Designing an antibody Fv against a Bacteroides reticulotermitis nucleotidyltransferase

The binder covers a helical surface of this nucleotidyltransferase, where charged side chains surround a tyrosine and nearby leucines. Every structure and outcome here is computed, and none is measured.

Target sequence: MDKSKMKLITKLFEDIIEFNATHATDLFFGYCPHIRAVWFRGFAGGWNYKNDSPDLDFTFYYDGALASNPEKLNEVYKYMEDSK

Starting Fv: VH: EVQLQESGPSLVKPSQTLSLTCSVTGDSITNRFWSWIRKFPGNKLEYMGYISSLGFTYYHPSLKSRISITRDTSKNQHYLQLSSVTTEDTATYYCANRIPRYWGEGTLVTVSA VL: DIVLTQSPATLSVTPGDSVSLSCRASQSVSNKLHWYQQKSHESPRLLIKYATQSMSGIPSRFSGSGSGTDFTLSINSVETEDFGMYFCQQSLTDPLTFGGGTKLEIK

In silico complex, binder last:
């Protein structure tokens, strides 16, 4: 992962942690180095066994042949913005 | 409380660039998406575009060649520039967040010779 | 662009009536549909977010329903302060779009 993408992704993880601490929505994320990706799942109103269908669900590939456009990370920020 | 206020000229001549400022208080402009929305005579609303919390911009395709949305994080302001205006750009201009819960007061901009 | 069609264009009512305002999307917007009120000489006010979620401070007489392509704003027992314009807006797909509005006016 190049340094500029690393800074964007680590900042986003920080922002998600802060968001989850202050909102009912649960926004999950993970780092998958074996496929060079990070993923995101959001559950408006919070996750539970009665609310287990995400309303945000995508994977961002940070390099490789399937590398995503960095602007795709805006989808996570849109989700957090719209949940405020 | 988050508060927004538009400022800029109320009269602009055709072919000139319309420039507006949105001053934000009560939050850092890097924490939200900030947008410009205009209301034409006849009550039609148009979502012109936004700048993301990351600083990326999105513009309505019909405006893409003429619009610029920028920000100055040190002044906590964001800006609209719309070039090559015509009388059809006469509208009340609002700054807002993305699903706008927060709206500025609006500023009427008239494009007239 | 997702087109939002609001009907009726004008709704004339007497205070105390209950009304329903329609918004239809040209393709599914899931629950990403929002309702605004705009009175003369004021900025728009967000009433309902995500089709059904009332914003803090909005009178309980306002409620939203629907998903996908068909959405309704209901006002139980219209009050004189409710007259004005009502707009729907979708946030699923850029460009974000507004409906053409419904004017709620006194009969």
């Amino acid at each position: 992962m190049d340094k500029s993408k690393m800074k964007l992704i680590t900042k986003l993880f920080e922002d998600i942690i802060e968001f989850n601490a202050t909102h009912a929505t649960d926004l999950f994320f993970g780092y998958c180095p074996h496929i060079r990706a990070v993923w995101f799942r959001g559950f408006a109103g919070g996750w539970n066994y009665k609310n287990d269908s995400p309303d945000l669900d995508f994977t961002f590939y940070y390099d490789g042949a399937l590398a995503s456009n960095p602007e795709k990370l805006n989808e996570v920020y849109k989700y957090m913005e719209d949940s405020k | 409380e988050v508060q927004l206020q538009e400022s800029g000229p109320s009269l602009v001549k055709p072919s000139q660039t319309l420039s507006l400022t949105c001053s934000v208080t009560g939050d850092s402009i890097t924490n939200r998406f900030w947008s410009w929305i205009r209301k034409f005579p006849g009550n039609k609303l148009e979502y012109m575009g936004y700048i993301s919390s990351l600083g990326f911009t999105y513009y309505h395709p019909s405006l893409k060649s003429r619009i610029s949305i920028t920000r100055d994080t040190s002044k906590n302001q964001h800006y609209l520039q719309l070039s090559s205006v015509t009388t059809e750009d006469t509208a009340t201009y609002y700054c807002a967040n993305r699903i706008p819960r927060y709206w500025g007061e609006g500023t009427l901009v008239t494009v007239s010779a | 662009d997702i087109v939002l069609t609001q009907s009726p264009a004008t709704l004339s009512v007497t205070p105390g009536d209950s009304v329903s305002l329609s918004c239809r999307a040209s393709q599914s917007v899931s629950n990403k549909l929002h309702w605004y009120q705009q009175k003369s000489h004021e900025s728009p006010r967000l009433l309902i977010k995500y089709a059904t979620q009332s914003m803090s401070g909005i009178p309980s007489r306002f409620s939203g329903s629907g998903s996908g392509t068909d959405f309704t704003l209901s006002i139980n027992s219209v009050e004189t302060e409710d007259f004005g314009m009502y707009f729907c807006q979708q946030s699923l797909t850029d460009p974000l779009t507004f409906g053409g509005g419904t004017k709620l006016e006194i009969k």

Binder residues carry HC (heavy chain) or LC (light chain), and unlabelled residues are the target's. Numbering is sequential along each chain. Each candidate is built from and compared with the baseline, the best design so far.

1. Problem: How does predicted binding shift, if at all, with HC F33K? Solution: It shifts sharply downward. In CDR-H1, HC F33 rests against Y77, K78 and E81, while the lysine candidate cannot be placed reliably. Losing the ring and bringing a positive charge near K78 may both hurt.

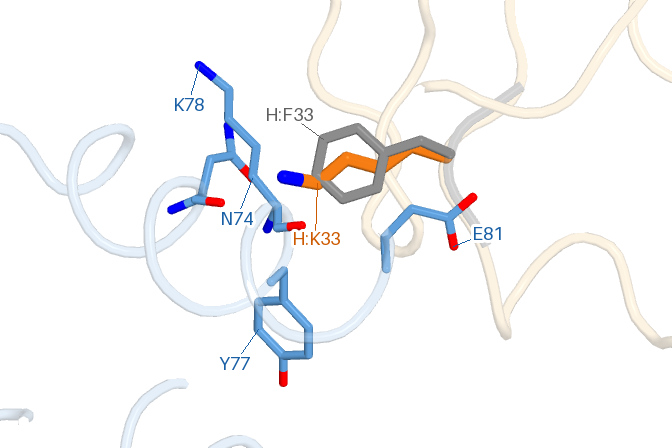
HC F33K overlaid on the baseline pose near Y77, K78 and E81, with the old side chain gray, the new one orange and target residues blue. Each close-up shows one of several predicted models, with close polar atoms joined by dashes; the text counts only contacts that most of the models share.

2. Problem: How should HC S53V with LC D94E rank against the baseline in predicted binding? Solution: Above it, and both replacements are kept. In CDR-H2, serine only grazes Y77, whereas valine offers it a nonpolar surface. In CDR-L3, the longer glutamate preserves the salt bridge to K78. HC F56 loses contact with N74. Neither replacement can be credited alone.

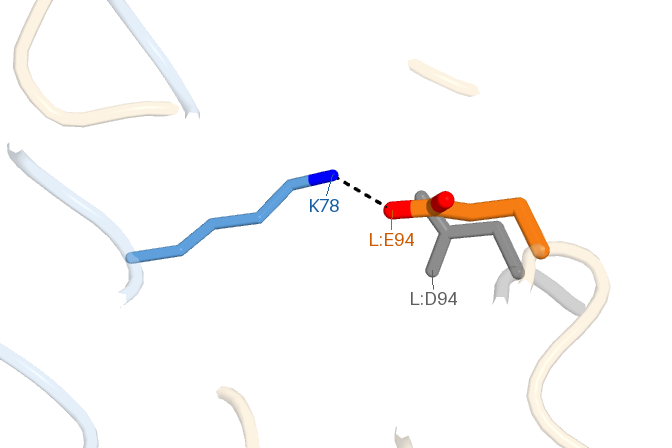
LC D94E beside target K78.

3. Problem: Is HC F33W predicted to be affinity-enhancing, affinity-reducing or neutral? Solution: Affinity-reducing. Tryptophan keeps phenylalanine's contacts with Y77, K78 and E81, reaches N74 and adds a backbone hydrogen bond to E81. These contacts do not explain the loss, though the larger ring may fit less comfortably.

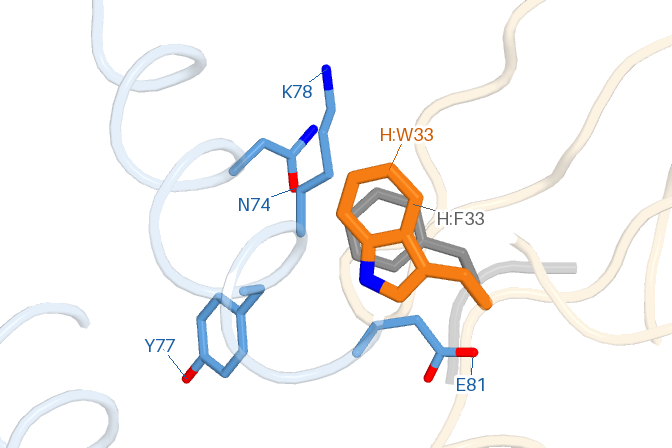
HC F33W with target N74, Y77, K78 and E81.

4. Problem: True or false: HC L54W costs some predicted binding. Solution: True. At this CDR-H2 position, both side chains lie against L73 and Y77, and HC R98 even gains contacts with E81 and D82. The cause is unclear, but the extra bulk finds no new partner.

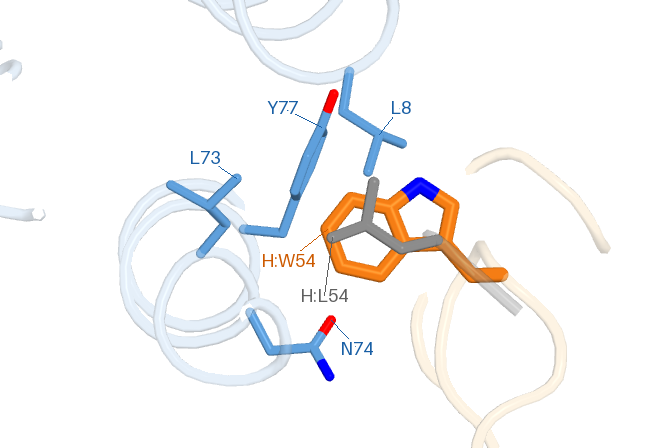
HC L54W with target L8, L73, N74 and Y77.

5. Problem: How does HC N97Y rate for predicted binding? Solution: Harmful, most likely. This CDR-H3 asparagine hydrogen-bonds to E81, while tyrosine makes no lasting contact. HC R32 and HC F33 also leave E81, and HC N31 loses its bond to K84. Gains elsewhere, including a salt bridge from HC R98 to E81, apparently fail to compensate.

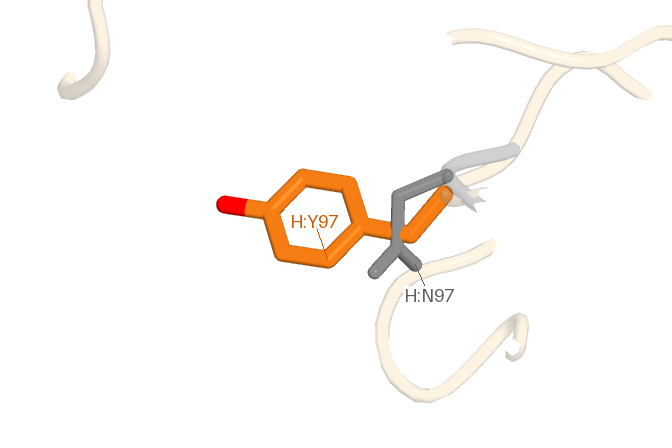
HC N97Y, with the earlier binder overlaid on the candidate's pose and no target residue near enough to draw.

6. Problem: Which way does predicted binding move with HC R98T and HC I99P together? Solution: Far downward. In the baseline's CDR-H3, HC R98 lies along K78 and E81 and forms a salt bridge with D82, which HC I99 also touches. The candidate has no dependable pose. Threonine removes the charge and proline constrains the backbone, so either could be responsible.

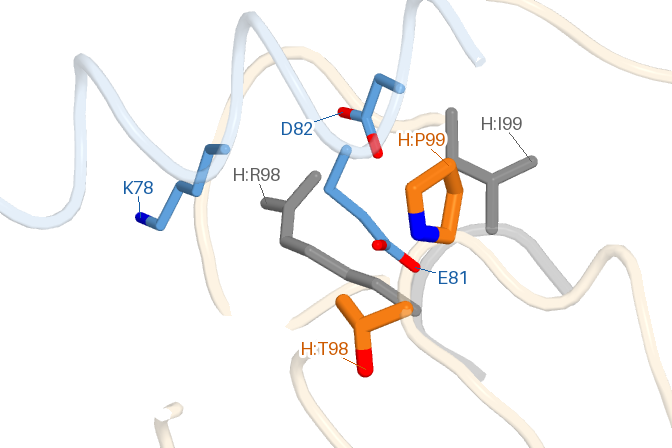
HC R98T and HC I99P overlaid on the baseline pose near K78, E81 and D82.

7. Problem: Where does LC Y50L rank against the baseline in predicted binding? Solution: Above it, so this becomes the baseline. Leucine in CDR-L2 sits against D82, as tyrosine does. Elsewhere, HC T30 gains a backbone hydrogen bond to K11, HC F56 meets L8 and HC F33 meets N74, while CDR-H1 gives up contacts with E81 and K84. The smaller side chain may let the Fv settle differently.

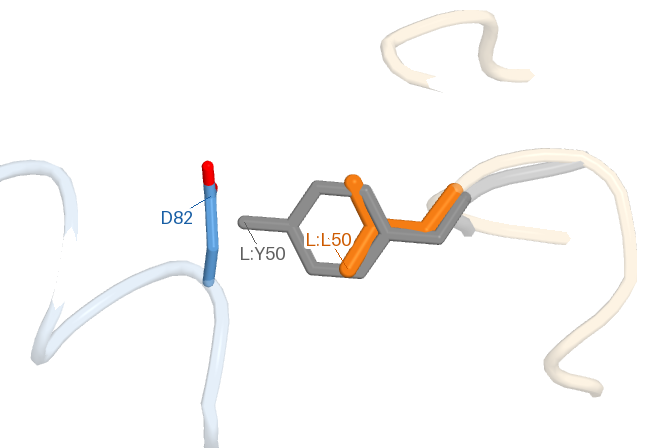
LC Y50L beside D82, with the earlier binder overlaid on the candidate's pose.

8. Problem: Classify the predicted effect of HC I99R on affinity: enhancing, reducing or neutral? Solution: Strongly reducing. Isoleucine only brushes E81 and D82, while arginine hydrogen-bonds to the backbone of E81, D82 and K84. However, HC R98 loses its salt bridge to E81 and lies near the like-charged K78, and the contacts of HC T30 with K11 and HC F56 with L8 vanish. The new bonds seem to come at the expense of the wider fit.

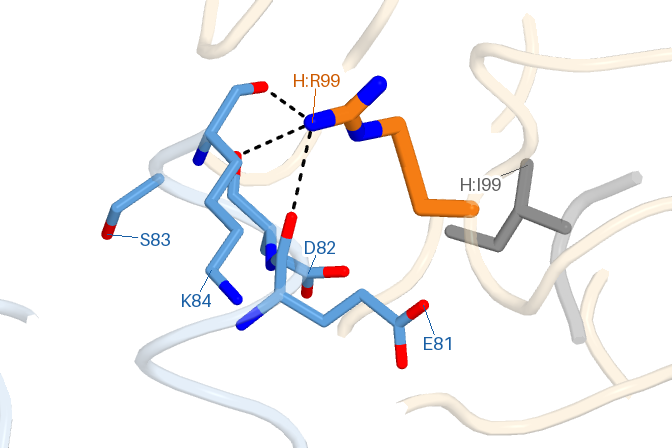
HC I99R with target E81, D82, S83 and K84.

9. Problem: True or false: LC K49F weakens predicted binding. Solution: True. This framework lysine donates a hydrogen bond to the backbone of K84. Phenylalanine leans on K84, but its ring cannot supply that bond. This may explain the decline, despite a new bond from HC R101 to the backbone of E81.

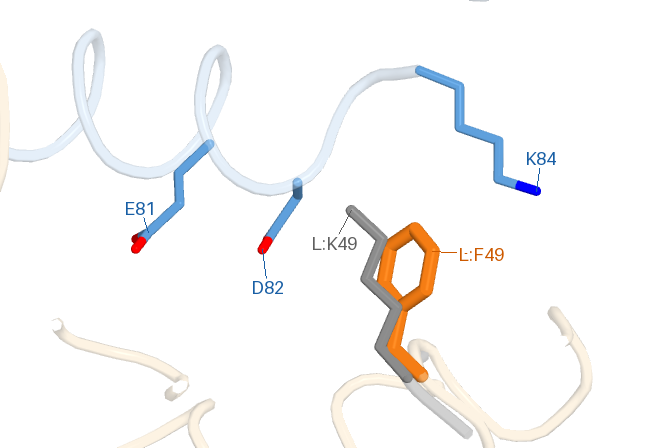
LC K49F with target E81, D82 and K84.

10. Problem: How would you rate LC L96Y for predicted binding? Solution: Beneficial, most likely, and it joins the baseline. Leucine in CDR-L3 has no consistent target contact, and tyrosine just reaches K78. So faint a touch hardly explains the gain, although the ring might also support neighbouring loops.

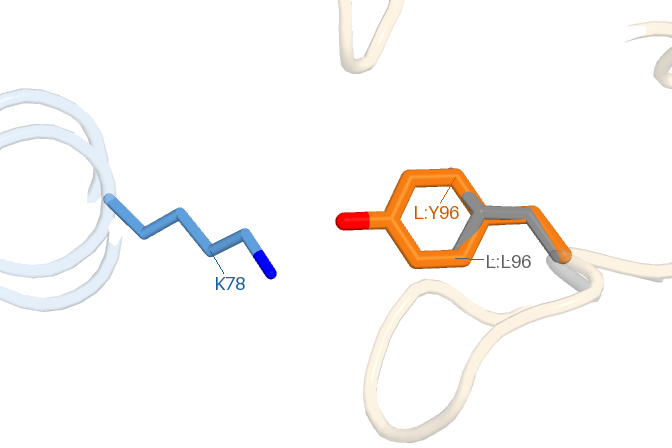
LC L96Y beside target K78.

11. Problem: Does predicted binding shift with HC V53K plus HC L54K? Solution: It falls steeply. HC V53 rests on Y77 and HC L54 nestles among L8, K11, L73 and Y77, but the candidate finds no convincing placement. Charges probably suit this largely nonpolar patch poorly, especially beside K11, though their separate effects are unknown.

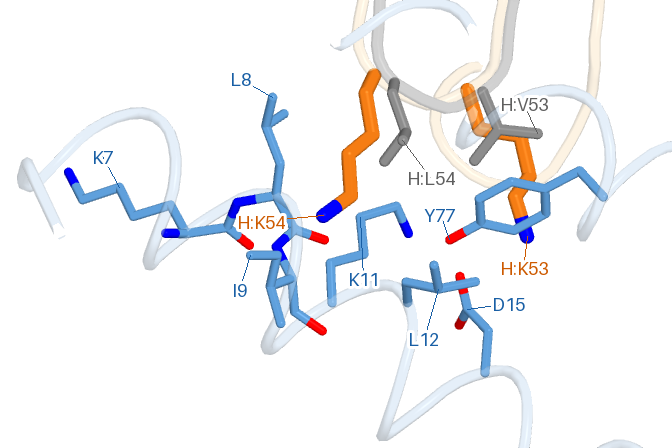
HC V53K and HC L54K overlaid on the baseline pose near L8, K11, D15 and Y77.

12. Problem: How should HC R98S with LC L50Q rank in predicted binding? Solution: Far below the baseline. HC R98 forms salt bridges with E81 and D82, and LC L50 presses against D82. With both replaced, the pose is uncertain. As in candidate 6, losing the arginine is a plausible cause, but it is never removed alone.

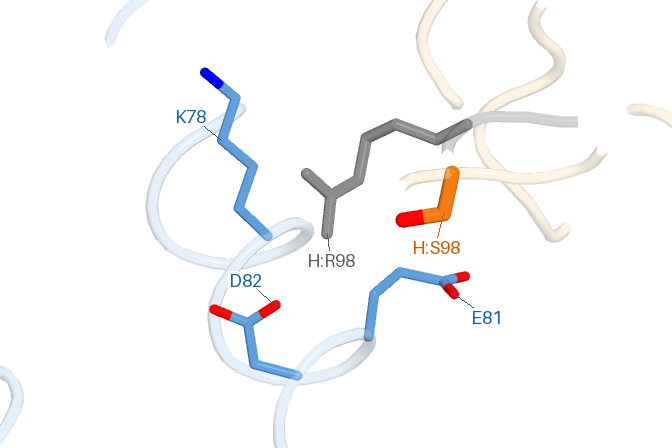
HC R98S with target K78, E81 and D82.

13. Problem: Is HC F33I with HC N97H expected to enhance affinity, reduce it or leave it unchanged? Solution: Reduce it. Phenylalanine fits against N74, Y77 and K78, whereas isoleucine merely skims Y77, K78 and E81. Histidine loses the asparagine's light touch on E81. Looser packing is a likely reason, though either replacement could contribute.

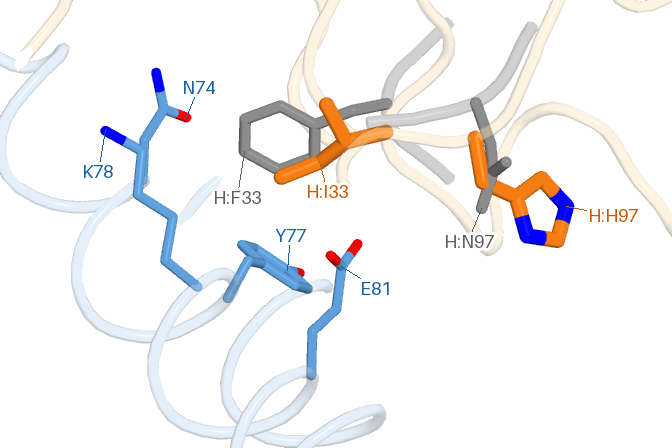
HC F33I and HC N97H with target N74, Y77, K78 and E81.

14. Problem: True or false: HC V53Y gives up some predicted binding. Solution: True. Tyrosine keeps valine's contact with Y77 and extends to hydrogen-bond with E81. HC F33 also reaches E81, but HC R98 no longer lies against it. The large ring may disturb a better arrangement around that glutamate.

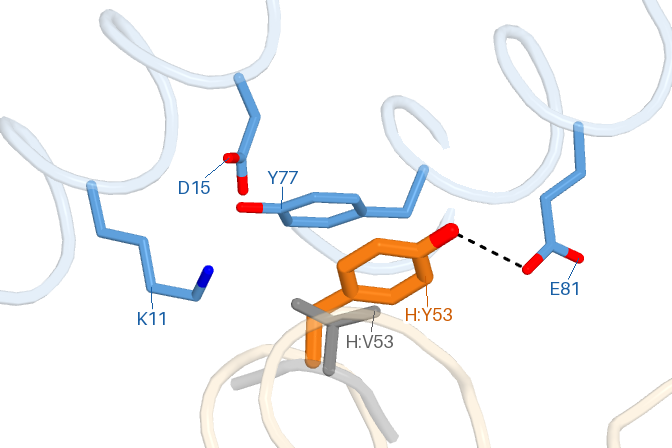
HC V53Y with target K11, D15, Y77 and E81.

15. Problem: What rating does HC L54V earn for predicted binding? Solution: Harmful, most likely. Leucine touches L8, K11, L73 and Y77, while the shorter valine retains only L8 and Y77. Since tryptophan also fares worse here, leucine's intermediate size appears to suit the site.

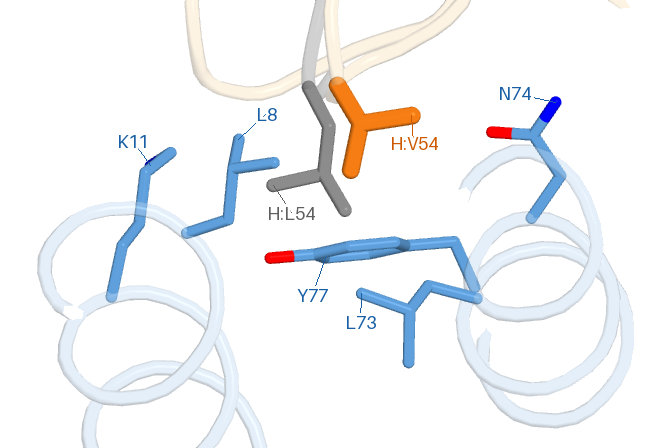
HC L54V with target L8, K11, L73 and Y77.

The best design overall is candidate 10, carrying HC S53V, LC D94E, LC Y50L and LC L96Y. It is predicted to bind far better than the start, and its interface is modelled with confidence.

Final Fv: VH: EVQLQESGPSLVKPSQTLSLTCSVTGDSITNRFWSWIRKFPGNKLEYMGYISVLGFTYYHPSLKSRISITRDTSKNQHYLQLSSVTTEDTATYYCANRIPRYWGEGTLVTVSA VL: DIVLTQSPATLSVTPGDSVSLSCRASQSVSNKLHWYQQKSHESPRLLIKLATQSMSGIPSRFSGSGSGTDFTLSINSVETEDFGMYFCQQSLTEPYTFGGGTKLEIK

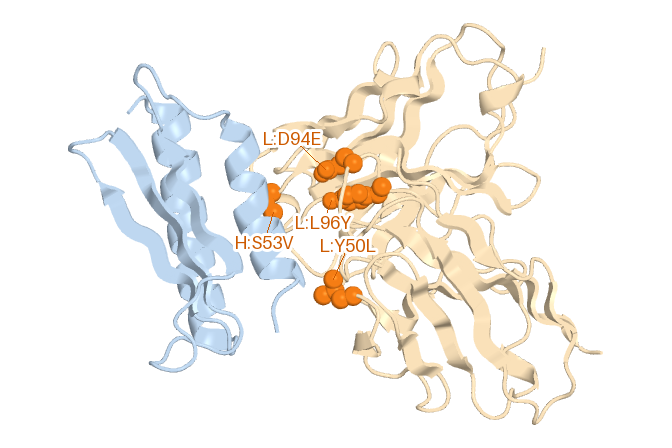
The whole final complex, with the target pale blue, the binder pale orange and side chains that differ from the start as orange spheres.

The predictions favor fitted nonpolar side chains over the target's Y77 and nearby leucines. HC F33 covers N74, Y77 and K78, compact HC V53 meets Y77, and HC L54 spans L8, K11, L73 and Y77. Alongside them, HC F56 covers L8, P70 and E71, and HC S52 hydrogen-bonds to N74.

At the charged end, the favored design supplies opposite charges: HC R98 for E81 and D82, LC K32 for D82, and LC E94 for K78. It also keeps a hydrogen-bond donor at LC 49, now directed at the backbone of E81, with leucine at LC 50 and tyrosine at LC 96.

The predictions disfavor lysine at HC 33 or at HC 53 and HC 54 together, arginine at HC 99, and the paired replacements that remove HC R98. They also discourage tryptophan at HC 33 or HC 54, tyrosine at HC 53 or HC 97, and shortening HC L54. An added hydrogen bond is no guarantee of better predicted binding, so each replacement is best judged by the whole interface.